# Mutating an antibody against a bacterial thiamine pyrophosphate enzyme domain

The surface this antibody Fv covers combines a strand bearing tyrosines and a leucine, nearby helices, and a strongly acidic loop. It belongs to a bacterial thiamine pyrophosphate enzyme N-terminal TPP-binding domain-containing protein.

Target sequence: MAQGREASLSPETILAELKKNGISHVIWLPDSETNWLFMLMKAEPSLTLVGVTREGLAFSTAAGVWAGGGKPVVLVQNTGLMESGDSLRGWALGLNVPVVMMVGYRGYTRHGVNTDTAATYTERFLNAFGINYYLVEDDGDAPRISIAFEEAAKTKRPVAVLVADEYHGFNR

Starting design: VH: EVQLVESGAEVKKPGSSVKVSCKASGYTFTISSIHWVRQAPGQGLEWMGGIKPSRGLTYYAQKFQGRVTITADESTSTAYMELSSLRSEDTAVYYCARESISPARKLDVWGQGTTVTVSS VL: QSALTQPASVSGSLGQSVTISCTGTSSDVEYGFLFSWYQQHPGKAPNLMIYETKRQSGVSNRFSGSKSGNTASLTISGLQAEDEADYYCSSSAGRYVLVFGGGTKLTVL

Computed backbone of the complex, before any changes:
């Protein structure tokens, strides 16, 4: 059991890290619009939100933004990431696009990685594609987001940031 | 090079306390949890608890709740583990270890261990 | 509550293969286990060898990990004298909580 301050990850912390890293475009699926991270991003004039109609389009869209000189981030849930495997293979891995994907880790809870197949296969999926990833569970982990962006740029490879289930912005 | 260097061996009497330090170098101290794992002579590894230095978030194994205090000093990149009300069965080697951030939940760098002997 | 069970000892002859098992049990049976394997030589700190099935950098390809259900296996092929050590499995028992198995002493004959 954790002792001290209760762990939390605020949407303001995530927005601050995106701005700190010069992110210009957020590529995401609009049906996750019911959370407070969306409201903060929508109000931020330095960000362009690009809605896609399915998760597989997120990586091709991110590749286009990057080729056009923008700095994209992809927001998906782990289930959408797994649905996007062919697009991830072709557009991000195949073309060496330094895209960061922030992945909602549905099923990664305070009590452990539950038996939901979304949770049990998320890390295995990323490992199968050779994609490095960082876990963000609270505001103290925010610098890992910047590390992920730096790694992607240096290696010319996609990098994932897994965001714990209790963060409503990605899991709803 | 990533390193964890622990404080030197200690001999303590029953009922006292011990505080072991773990100085980190070669990485940004605040991004990883530091864990404490002990090993009594001839016994296995026993997880005691850990800390995320950035927010001071601590977590303890139930067995040690109330006797162990884990702290961190960001300015010196040093974690501390203090165990109170020592008994002879607390005689062990105490390791600090860093939790990897990519992927997390594995202990990729270990200190050399601090021998704590509790005897009358 | 979670526990990891390992055999107390295993042995094998030089050049042969040996497998060490680690079985997770939990009173909350809905949770899976993500396993790690550590090697420890006498007087030394543990050394991370394998996370799930992925070998860590610098670890010989004679070491391999596998997993079926809540049981992980560490296989060491082509046994060498330096493989004689204690081996521990570990897993998360929840966020911020780690559990170690009791350890397995490998004797190379």
């Amino acid at each position: 059991m954790a002792q001290g301050r209760e762990a939390s990850l605020s949407p303001e912390t995530i927005l601050a890290e995106l701005k700190k890293n010069g992110i210009s475009h957020v590529i995401w699926l609009p049906d996750s619009e019911t959370n407070w991270l969306f409201m903060l991003m929508k109000a931020e004039p330095s960000l362009t939100l690009v809605g896609v109609t399915r998760e597989g389009l997120a990586f091709s869209t991110a590749a286009g933004v990057w080729a056009g000189g923008g700095k994209p981030v992809v927001l998906v849930q782990n289930t959408g990431l797994m649905e996007s495997g062919d697009s991830l293979r072709g557009w991000a891995l195949g073309l060496n696009v330094p895209v960061v994907m922030m992945v909602g880790y549905r099923g990664y809870t305070r009590h452990g990685v539950n038996t939901d197949t979304a949770a049990t296969y998320t890390e295995r999926f990323l490992n199968a594609f050779g994609i490095n990833y960082y876990l963000v569970e609270d505001d103290g982990d925010a610098p890992r987001i910047s590390i992920a962006f730096e790694e992607a740029a240096k290696t010319k490879r996609p990098v994932a940031v897994l965001v714990a289930d209790e963060y409503h912005g990605f899991n709803r | 090079e990533v390193q964890l260097v622990e404080s030197g061996a200690e001999v303590k009497k029953p009922g006292s306390s011990v505080k072991v330090s773990c100085k980190a170098s070669g990485y940004t101290f605040t991004i990883s949890s530091i864990h404490w794992v002990r090993q009594a002579p001839g016994q296995g590894l026993e997880w005691m608890g850990g800390i995320k230095p950035s927010r001071g978030l601590t977590y303890y194994a139930q067995k040690f709740q109330g006797r162990v205090t884990i702290t961190a000093d960001e300015s010196t990149s040093t974690a501390y583990m203090e165990l109170s009300s020592l008994r002879s069965e607390d005689t062990a080697v105490y390791y600090c270890a860093r939790e990897s951030i990519s992927p997390a939940r594995k202990l990729d760098v270990w200190g050399q261990g601090t021998t704590v002997t509790v005897s009358s | 509550q979670s526990a990891l069970t390992q055999p107390a000892s295993v042995s094998g002859s030089l050049g042969q293969s040996v497998t060490i098992s680690c079985t997770g049990t939990s009173s909350d049976v809905e949770y899976g286990f993500l396993f790690s394997w550590y090697q420890q030589h006498p007087g030394k700190a543990p050394n991370l060898m394998i996370y799930e099935t992925k070998r860590q950098s610098g670890v010989s390809n004679r070491f391999s990990g596998s997993k079926s259900g809540n049981t992980a296996s560490l296989t060491i092929s082509g046994l060498q004298a330096e493989d004689e050590a204690d081996y521990y499995c570990s897993s998360s028992a929840g966020r911020y909580v780690l559990v170690f198995g009791g350890g397995t002493k490998l004797t190379v004959l």

Structures and binding outcomes alike are computed rather than measured, each verdict reflecting a model's assessment of the interface. Numbering runs sequentially along each chain and follows no antibody scheme. Every variant is built on, and compared with, the best design so far.

## Variant 1: F33N/K54R/Y96R

Could you tell whether light-chain F33N/K54R/Y96R improves affinity?

Prediction: Yes, modelled affinity improves. Light-chain Arg54 hydrogen-bonds to target Asn127 and Asn132, where lysine had no stable partner, plausibly because arginine's broad tip can span both. Light-chain position 96 gives up a hydrogen bond to target Asp138 and brings positive charge near target Arg110, while light-chain position 33 stays unengaged. Their effects cannot be separated, and all three mutations are carried forward.

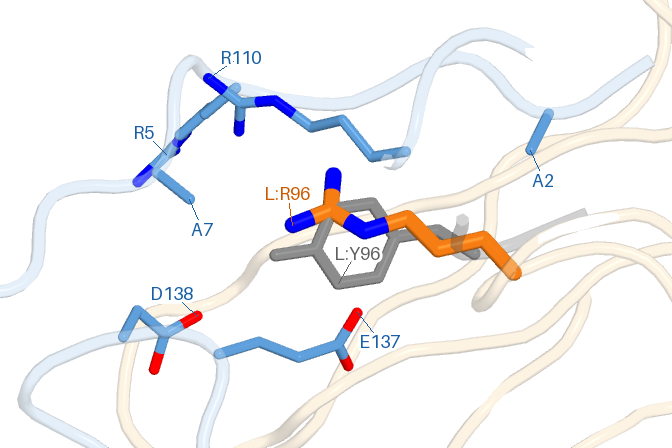
Light-chain Y96R with target Arg110, Glu137 and Asp138, showing the old side chain in gray, the new in orange and target residues in blue. Each close-up shows one of several predicted models, with close polar atoms joined by dashes; some don't hold up in repeat predictions, and the text doesn't count them.

## Variant 2: R55Y/G56A/P103L

Is heavy-chain R55Y/G56A/P103L a gain, a loss or neutral for binding?

Prediction: A computed loss. Heavy-chain Tyr55 rests against target Ala7 and Asp138 instead of Gly140. Heavy-chain Leu103 only grazes target Tyr133, where proline packed, and heavy-chain Ser102 loses its hydrogen bond to that residue's backbone. A looser hold on the strand may be responsible.

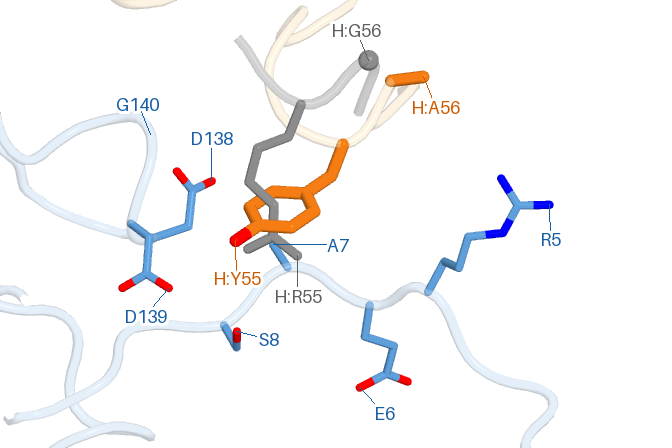
Heavy-chain R55Y/G56A with target Arg5, Ala7, Asp138 and Gly140.

## Variant 3: E30G/N33Y/L34Y

Where does light-chain E30G/N33Y/L34Y belong: stronger binder, weaker binder or no change?

Prediction: No change is expected. Light-chain Tyr33 meets target Thr120, and light-chain Tyr34 adds contacts with target Val113 and the Ala119 backbone. The binder shifts, however, and light-chain Tyr51 loses its hydrogen bond to target Tyr133, perhaps offsetting those additions.

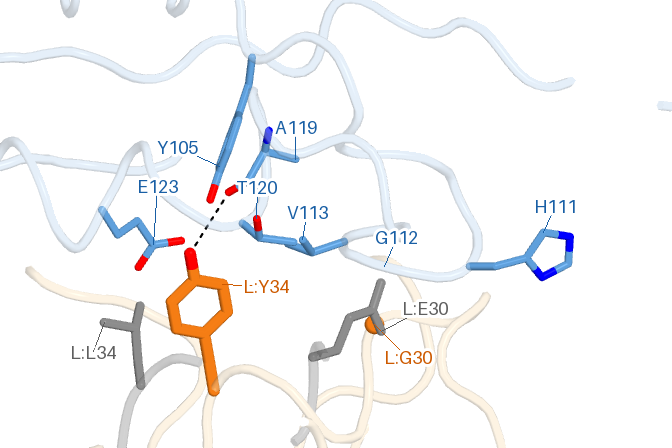
Light-chain L34Y/E30G with target Val113, Ala119 and Glu123.

## Variant 4: T58A/E30G/N33Y

What happens to binding with heavy-chain T58A and light-chain E30G/N33Y?

Prediction: It likely stays put. Light-chain Glu30 only brushed target Val113 and Asn114, and none of the new residues holds the target, so little seems to be at stake.

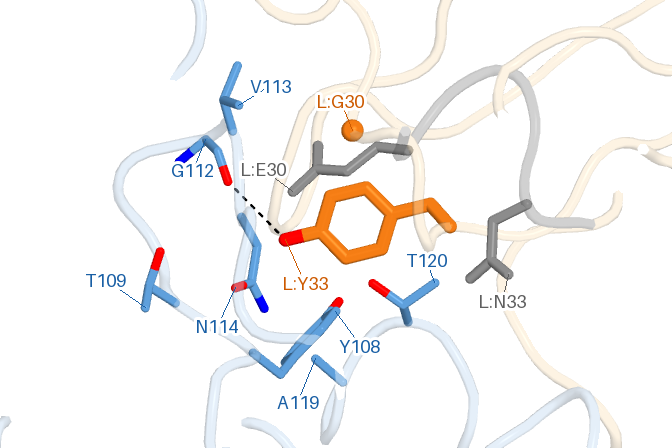
Light-chain E30G/N33Y with target Val113, Asn114 and Thr120.

## Variant 5: I31V/P103N/E30G

Does heavy-chain I31V/P103N with light-chain E30G improve affinity?

Prediction: No, modelled affinity drops. Heavy-chain Val31 preserves isoleucine's contacts with target Pro143 and Arg144, and heavy-chain Asn103 adds hydrogen bonds to target Asn132 and Tyr133. The cost may lie nearby: heavy-chain Ile101 leaves target Arg144, and heavy-chain Ser102 loses its bond to the strand.

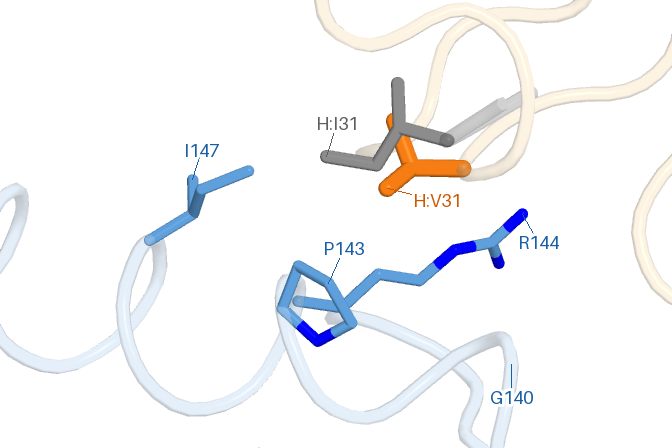
Heavy-chain I31V with target Pro143, Arg144 and Ile147.

## Variant 6: D28E/E52R/R95P

How would you label light-chain D28E/E52R/R95P: gain, loss or neutral?

Prediction: A loss of modelled binding. Light-chain Pro95 cannot make arginine's salt bridges to target Glu137 and Glu166. Light-chain Arg52 pairs with target Glu123 but also approaches target Arg124 in the shifted complex. Both the lost attraction and the new repulsion could contribute.

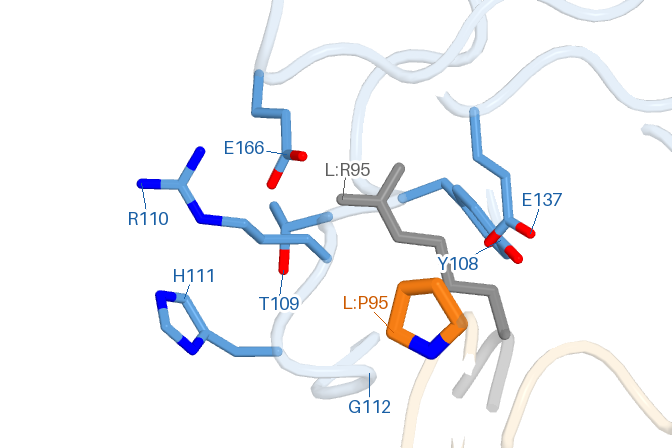
Light-chain R95P with target Tyr108, Arg110, Glu137 and Glu166.

## Variant 7: R55S/P103N/G94S

Does heavy-chain R55S/P103N with light-chain G94S give a stronger binder, a weaker binder or no change?

Prediction: No computed change. The binder moves, and the short heavy-chain Ser55 gives up packing against target Gly140. Heavy-chain Asn103 hydrogen-bonds to target Asn132 and Tyr133 while its neighbours lose strand contacts, possibly an even trade.

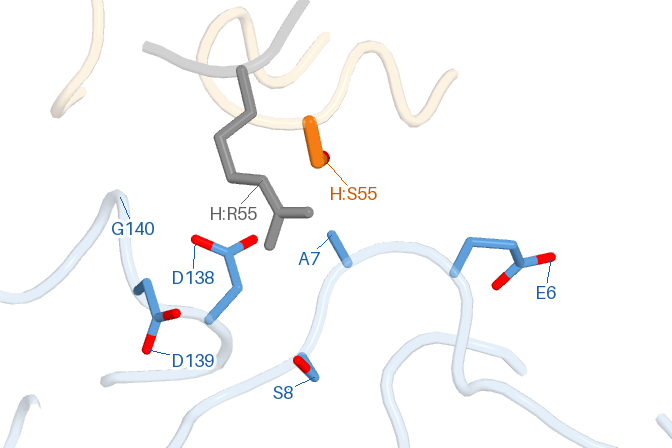
Heavy-chain R55S with target Ala7, Asp138 and Gly140.

## Variant 8: S102H/L34E/R95Y

How does binding respond to heavy-chain S102H with light-chain L34E/R95Y?

Prediction: It likely goes down. Heavy-chain His102 keeps the hydrogen bond to the strand. Light-chain Tyr95 retains arginine's packing but not its salt bridges, and light-chain Glu34 puts an acid beside target Glu123, where leucine packed. Both light-chain mutations appear poorly matched to an acidic surface.

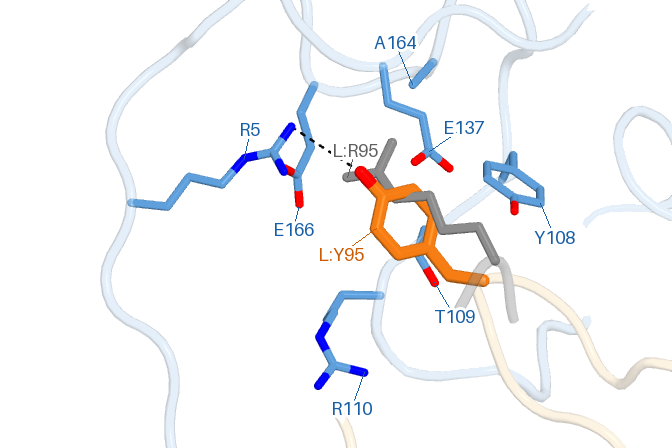
Light-chain R95Y with target Tyr108, Glu137 and Glu166.

## Variant 9: R105Y/E30G/R54N

Can you say whether heavy-chain R105Y with light-chain E30G/R54N improves affinity?

Prediction: No, computed affinity drops. Heavy-chain Tyr105 still hydrogen-bonds to target Tyr108 but forfeits the salt bridge to target Glu123. The shorter light-chain Asn54 no longer reaches target Asn127 or Asn132. Either missing arginine could explain the decline.

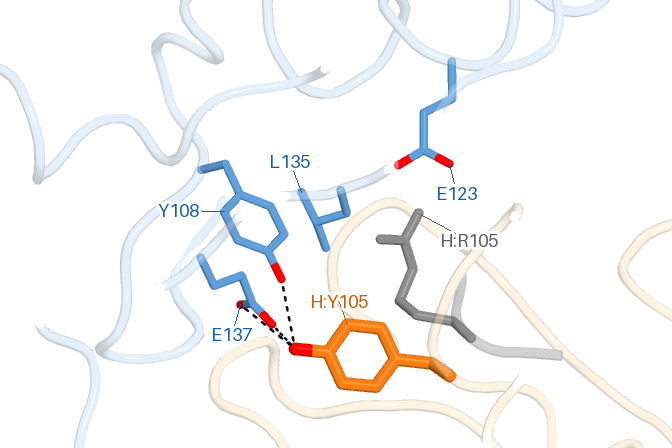
Heavy-chain R105Y with target Tyr108 and Glu123.

## Variant 10: T58A/E30G/L34F

Is heavy-chain T58A with light-chain E30G/L34F a gain, a loss or neutral?

Prediction: Neutral for modelled binding. Light-chain Phe34 keeps leucine's contact with target Glu123 and extends to Val113. As in variant 3, a ring here accompanies loss of the bond between light-chain Tyr51 and target Tyr133, which may cancel the benefit.

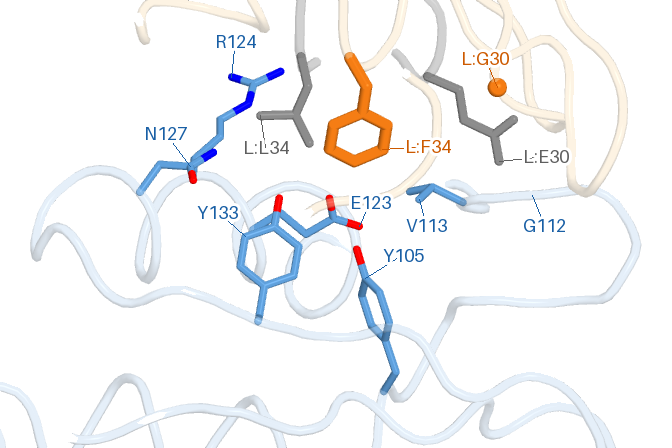
Light-chain L34F/E30G with target Val113, Glu123 and Tyr133.

## Variant 11: R55Y/P103F/N33L

Which bin fits heavy-chain R55Y/P103F with light-chain N33L: stronger, weaker or unchanged?

Prediction: A weaker binder is expected. In a shifted pose, heavy-chain Tyr55 exchanges target Gly140 for Arg5, Asp138 and Asp139, while heavy-chain Phe103 lies against target Asn132 as well as Tyr133. These contacts look favorable and do not explain the result.

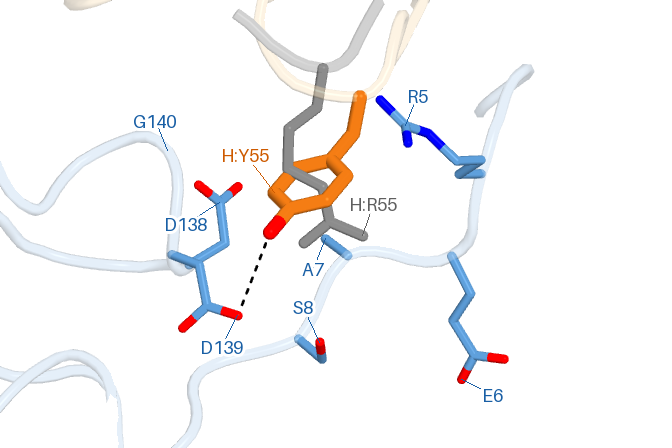
Heavy-chain R55Y with target Arg5, Asp138 and Asp139.

## Variant 12: I31F/Y59Q/R105V

What happens to binding in the heavy-chain I31F/Y59Q/R105V variant?

Prediction: It likely goes down. The binder repositions, and heavy-chain Phe31 adds packing against target Ile147. Heavy-chain Val105, short and uncharged, loses arginine's links to target Tyr108 and Glu123. Together with variant 9, this suggests that the salt bridge matters.

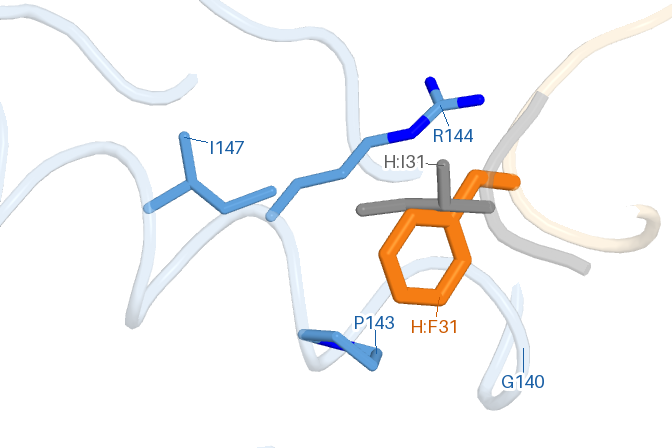
Heavy-chain I31F with target Pro143, Arg144 and Ile147.

## Variant 13: T58V/I101D/Y51W

Does heavy-chain T58V/I101D with light-chain Y51W improve affinity?

Prediction: No, modelled affinity drops sharply. Heavy-chain Asp101 takes isoleucine's place against target Tyr134 and Arg144 without forming a salt bridge, so it may shed water for little return. Light-chain Trp51 also loses tyrosine's hydrogen bond to target Tyr133 and could share the blame.

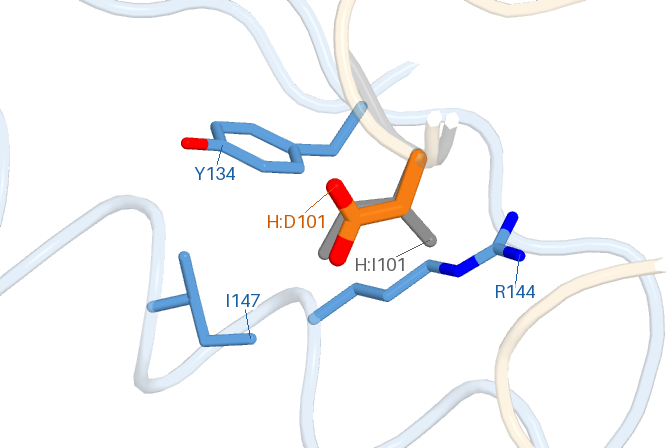
Heavy-chain I101D with target Tyr134, Arg144 and Ile147.

## Variant 14: K52D/Y59A/R96Y

Would you label heavy-chain K52D/Y59A with light-chain R96Y a gain, a loss or neutral?

Prediction: A computed loss. Heavy-chain Lys52 formed salt bridges with target Glu137, Asp138 and Asp141. Aspartate loses them all and is probably repelled by this acidic loop, and the binder shifts. The other new residues make no lasting contact.

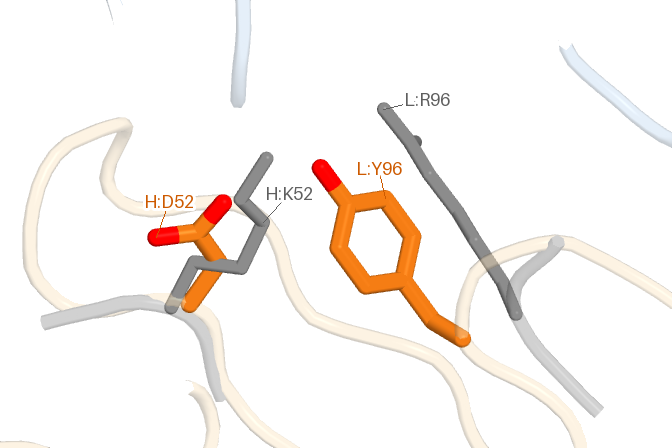
Light-chain R96Y and heavy-chain K52D, with the old binder overlaid on the new pose and no target residue near enough to draw.

## Variant 15: R55Y/P103I/R95K

How would you sort heavy-chain R55Y/P103I with light-chain R95K: stronger, weaker or unchanged?

Prediction: Weaker in the model. As the pose changes, light-chain Lys95 pairs with target Glu123 instead of Glu137 and Glu166, so keeping the charge does not guarantee keeping the partners. Heavy-chain Ile103 stays against target Tyr133, but its neighbours lose strand contacts. Heavy-chain Tyr55 again leaves target Gly140, and no single cause stands out.

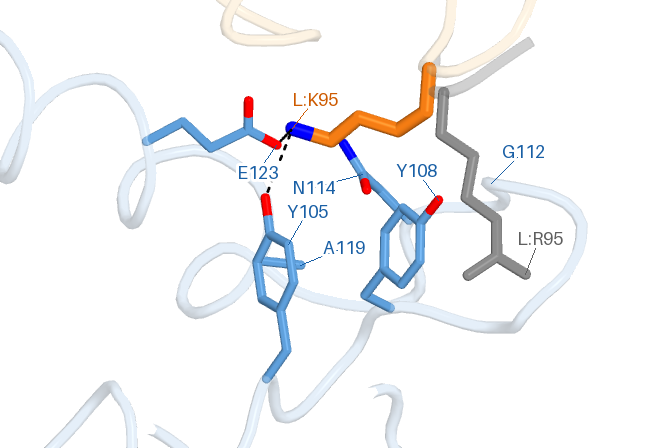
Light-chain R95K with target Tyr105, Tyr108 and Glu123, the old binder overlaid on the new pose.

## Variant 16: S54W/G56I/P103N

What does heavy-chain S54W/G56I/P103N do to binding?

Prediction: Binding likely goes up. Where serine only skimmed target Gly140, heavy-chain Trp54 spreads across target Arg5, Asp138, Asp139 and Gly140. In the adjusted pose, heavy-chain Ile56 meets target Gly4, heavy-chain Arg55 gains a salt bridge to target Asp138, and heavy-chain Asn103 hydrogen-bonds to the strand. P103N came with no gain in variants 5 and 7, so the added packing probably contributes, though no mutation is isolated. All three are carried forward.

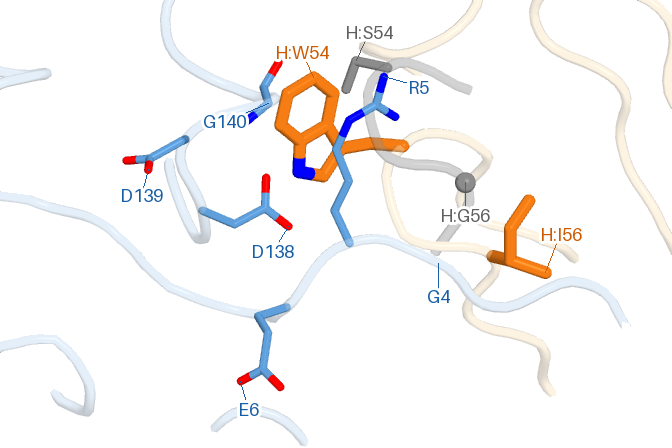
Heavy-chain S54W/G56I with target Gly4, Arg5, Asp138, Asp139 and Gly140.

## Variant 17: K52P/W54M/R105K

Could you tell whether heavy-chain K52P/W54M/R105K improves affinity?

Prediction: No, computed affinity falls steeply. Heavy-chain Pro52 abandons lysine's salt bridges to the acidic loop, and heavy-chain Met54 keeps only target Asp138 from tryptophan's footprint. The binder moves, and heavy-chain Arg55 loses its salt bridge too. Heavy-chain Lys105 still pairs with target Glu123, so the damage probably centres on CDR-H2.

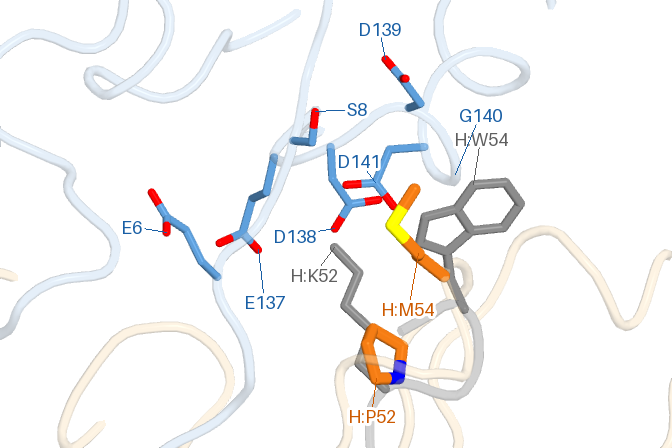
Heavy-chain W54M/K52P with target Glu137, Asp138 and Asp141.

## The design with F33N/K54R/Y96R and S54W/G56I/P103N

Variant 16 is the best overall, combining light-chain F33N/K54R/Y96R with heavy-chain S54W/G56I/P103N. It is predicted to bind better than the starting design, with moderate confidence in the modelled interface.

Final design: VH: EVQLVESGAEVKKPGSSVKVSCKASGYTFTISSIHWVRQAPGQGLEWMGGIKPWRILTYYAQKFQGRVTITADESTSTAYMELSSLRSEDTAVYYCARESISNARKLDVWGQGTTVTVSS VL: QSALTQPASVSGSLGQSVTISCTGTSSDVEYGNLFSWYQQHPGKAPNLMIYETRRQSGVSNRFSGSKSGNTASLTISGLQAEDEADYYCSSSAGRRVLVFGGGTKLTVL

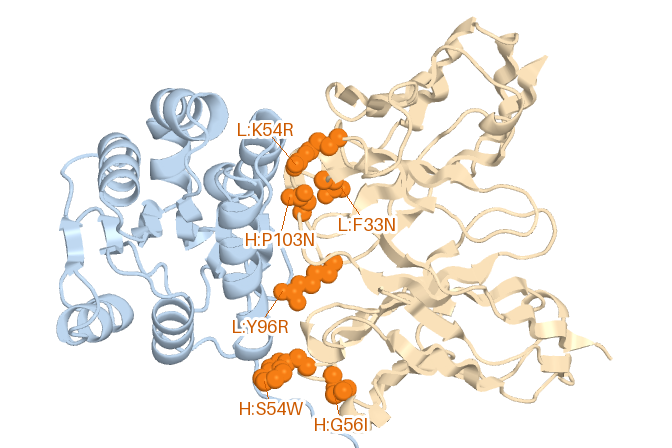
The whole final complex, with the target pale blue, the binder pale orange and side chains that differ from the start as orange spheres.

## What this target wants from a binder

Because mutations always come in groups, preferences at single positions are inferences. The predictions favor positive side chains facing the target's acids: heavy-chain Lys52 at target Glu137, Asp138 and Asp141, and heavy-chain Arg105 at target Glu123. They also favor bulk where the acidic loop meets the target's N-terminus, supplied by heavy-chain Trp54 and Ile56.

Around the strand, they favor hydrophobic heavy-chain Ile101 against target Tyr134, with hydrogen bonds from light-chain Tyr51 to target Tyr133 and from light-chain Arg54 to target Asn127 and Asn132. Heavy-chain position 103 accommodates proline or asparagine, while extra aromatic rings in CDR-L1 bring no computed benefit.

The predictions argue against removing the positive charge at heavy-chain 52 or 105, placing an acid at heavy-chain 101, or combining heavy-chain Tyr55 with a large hydrophobic residue at heavy-chain 103. They also favor keeping light-chain Arg95: although it has no stable contact in the final model, every variant that replaces it is predicted to bind more weakly.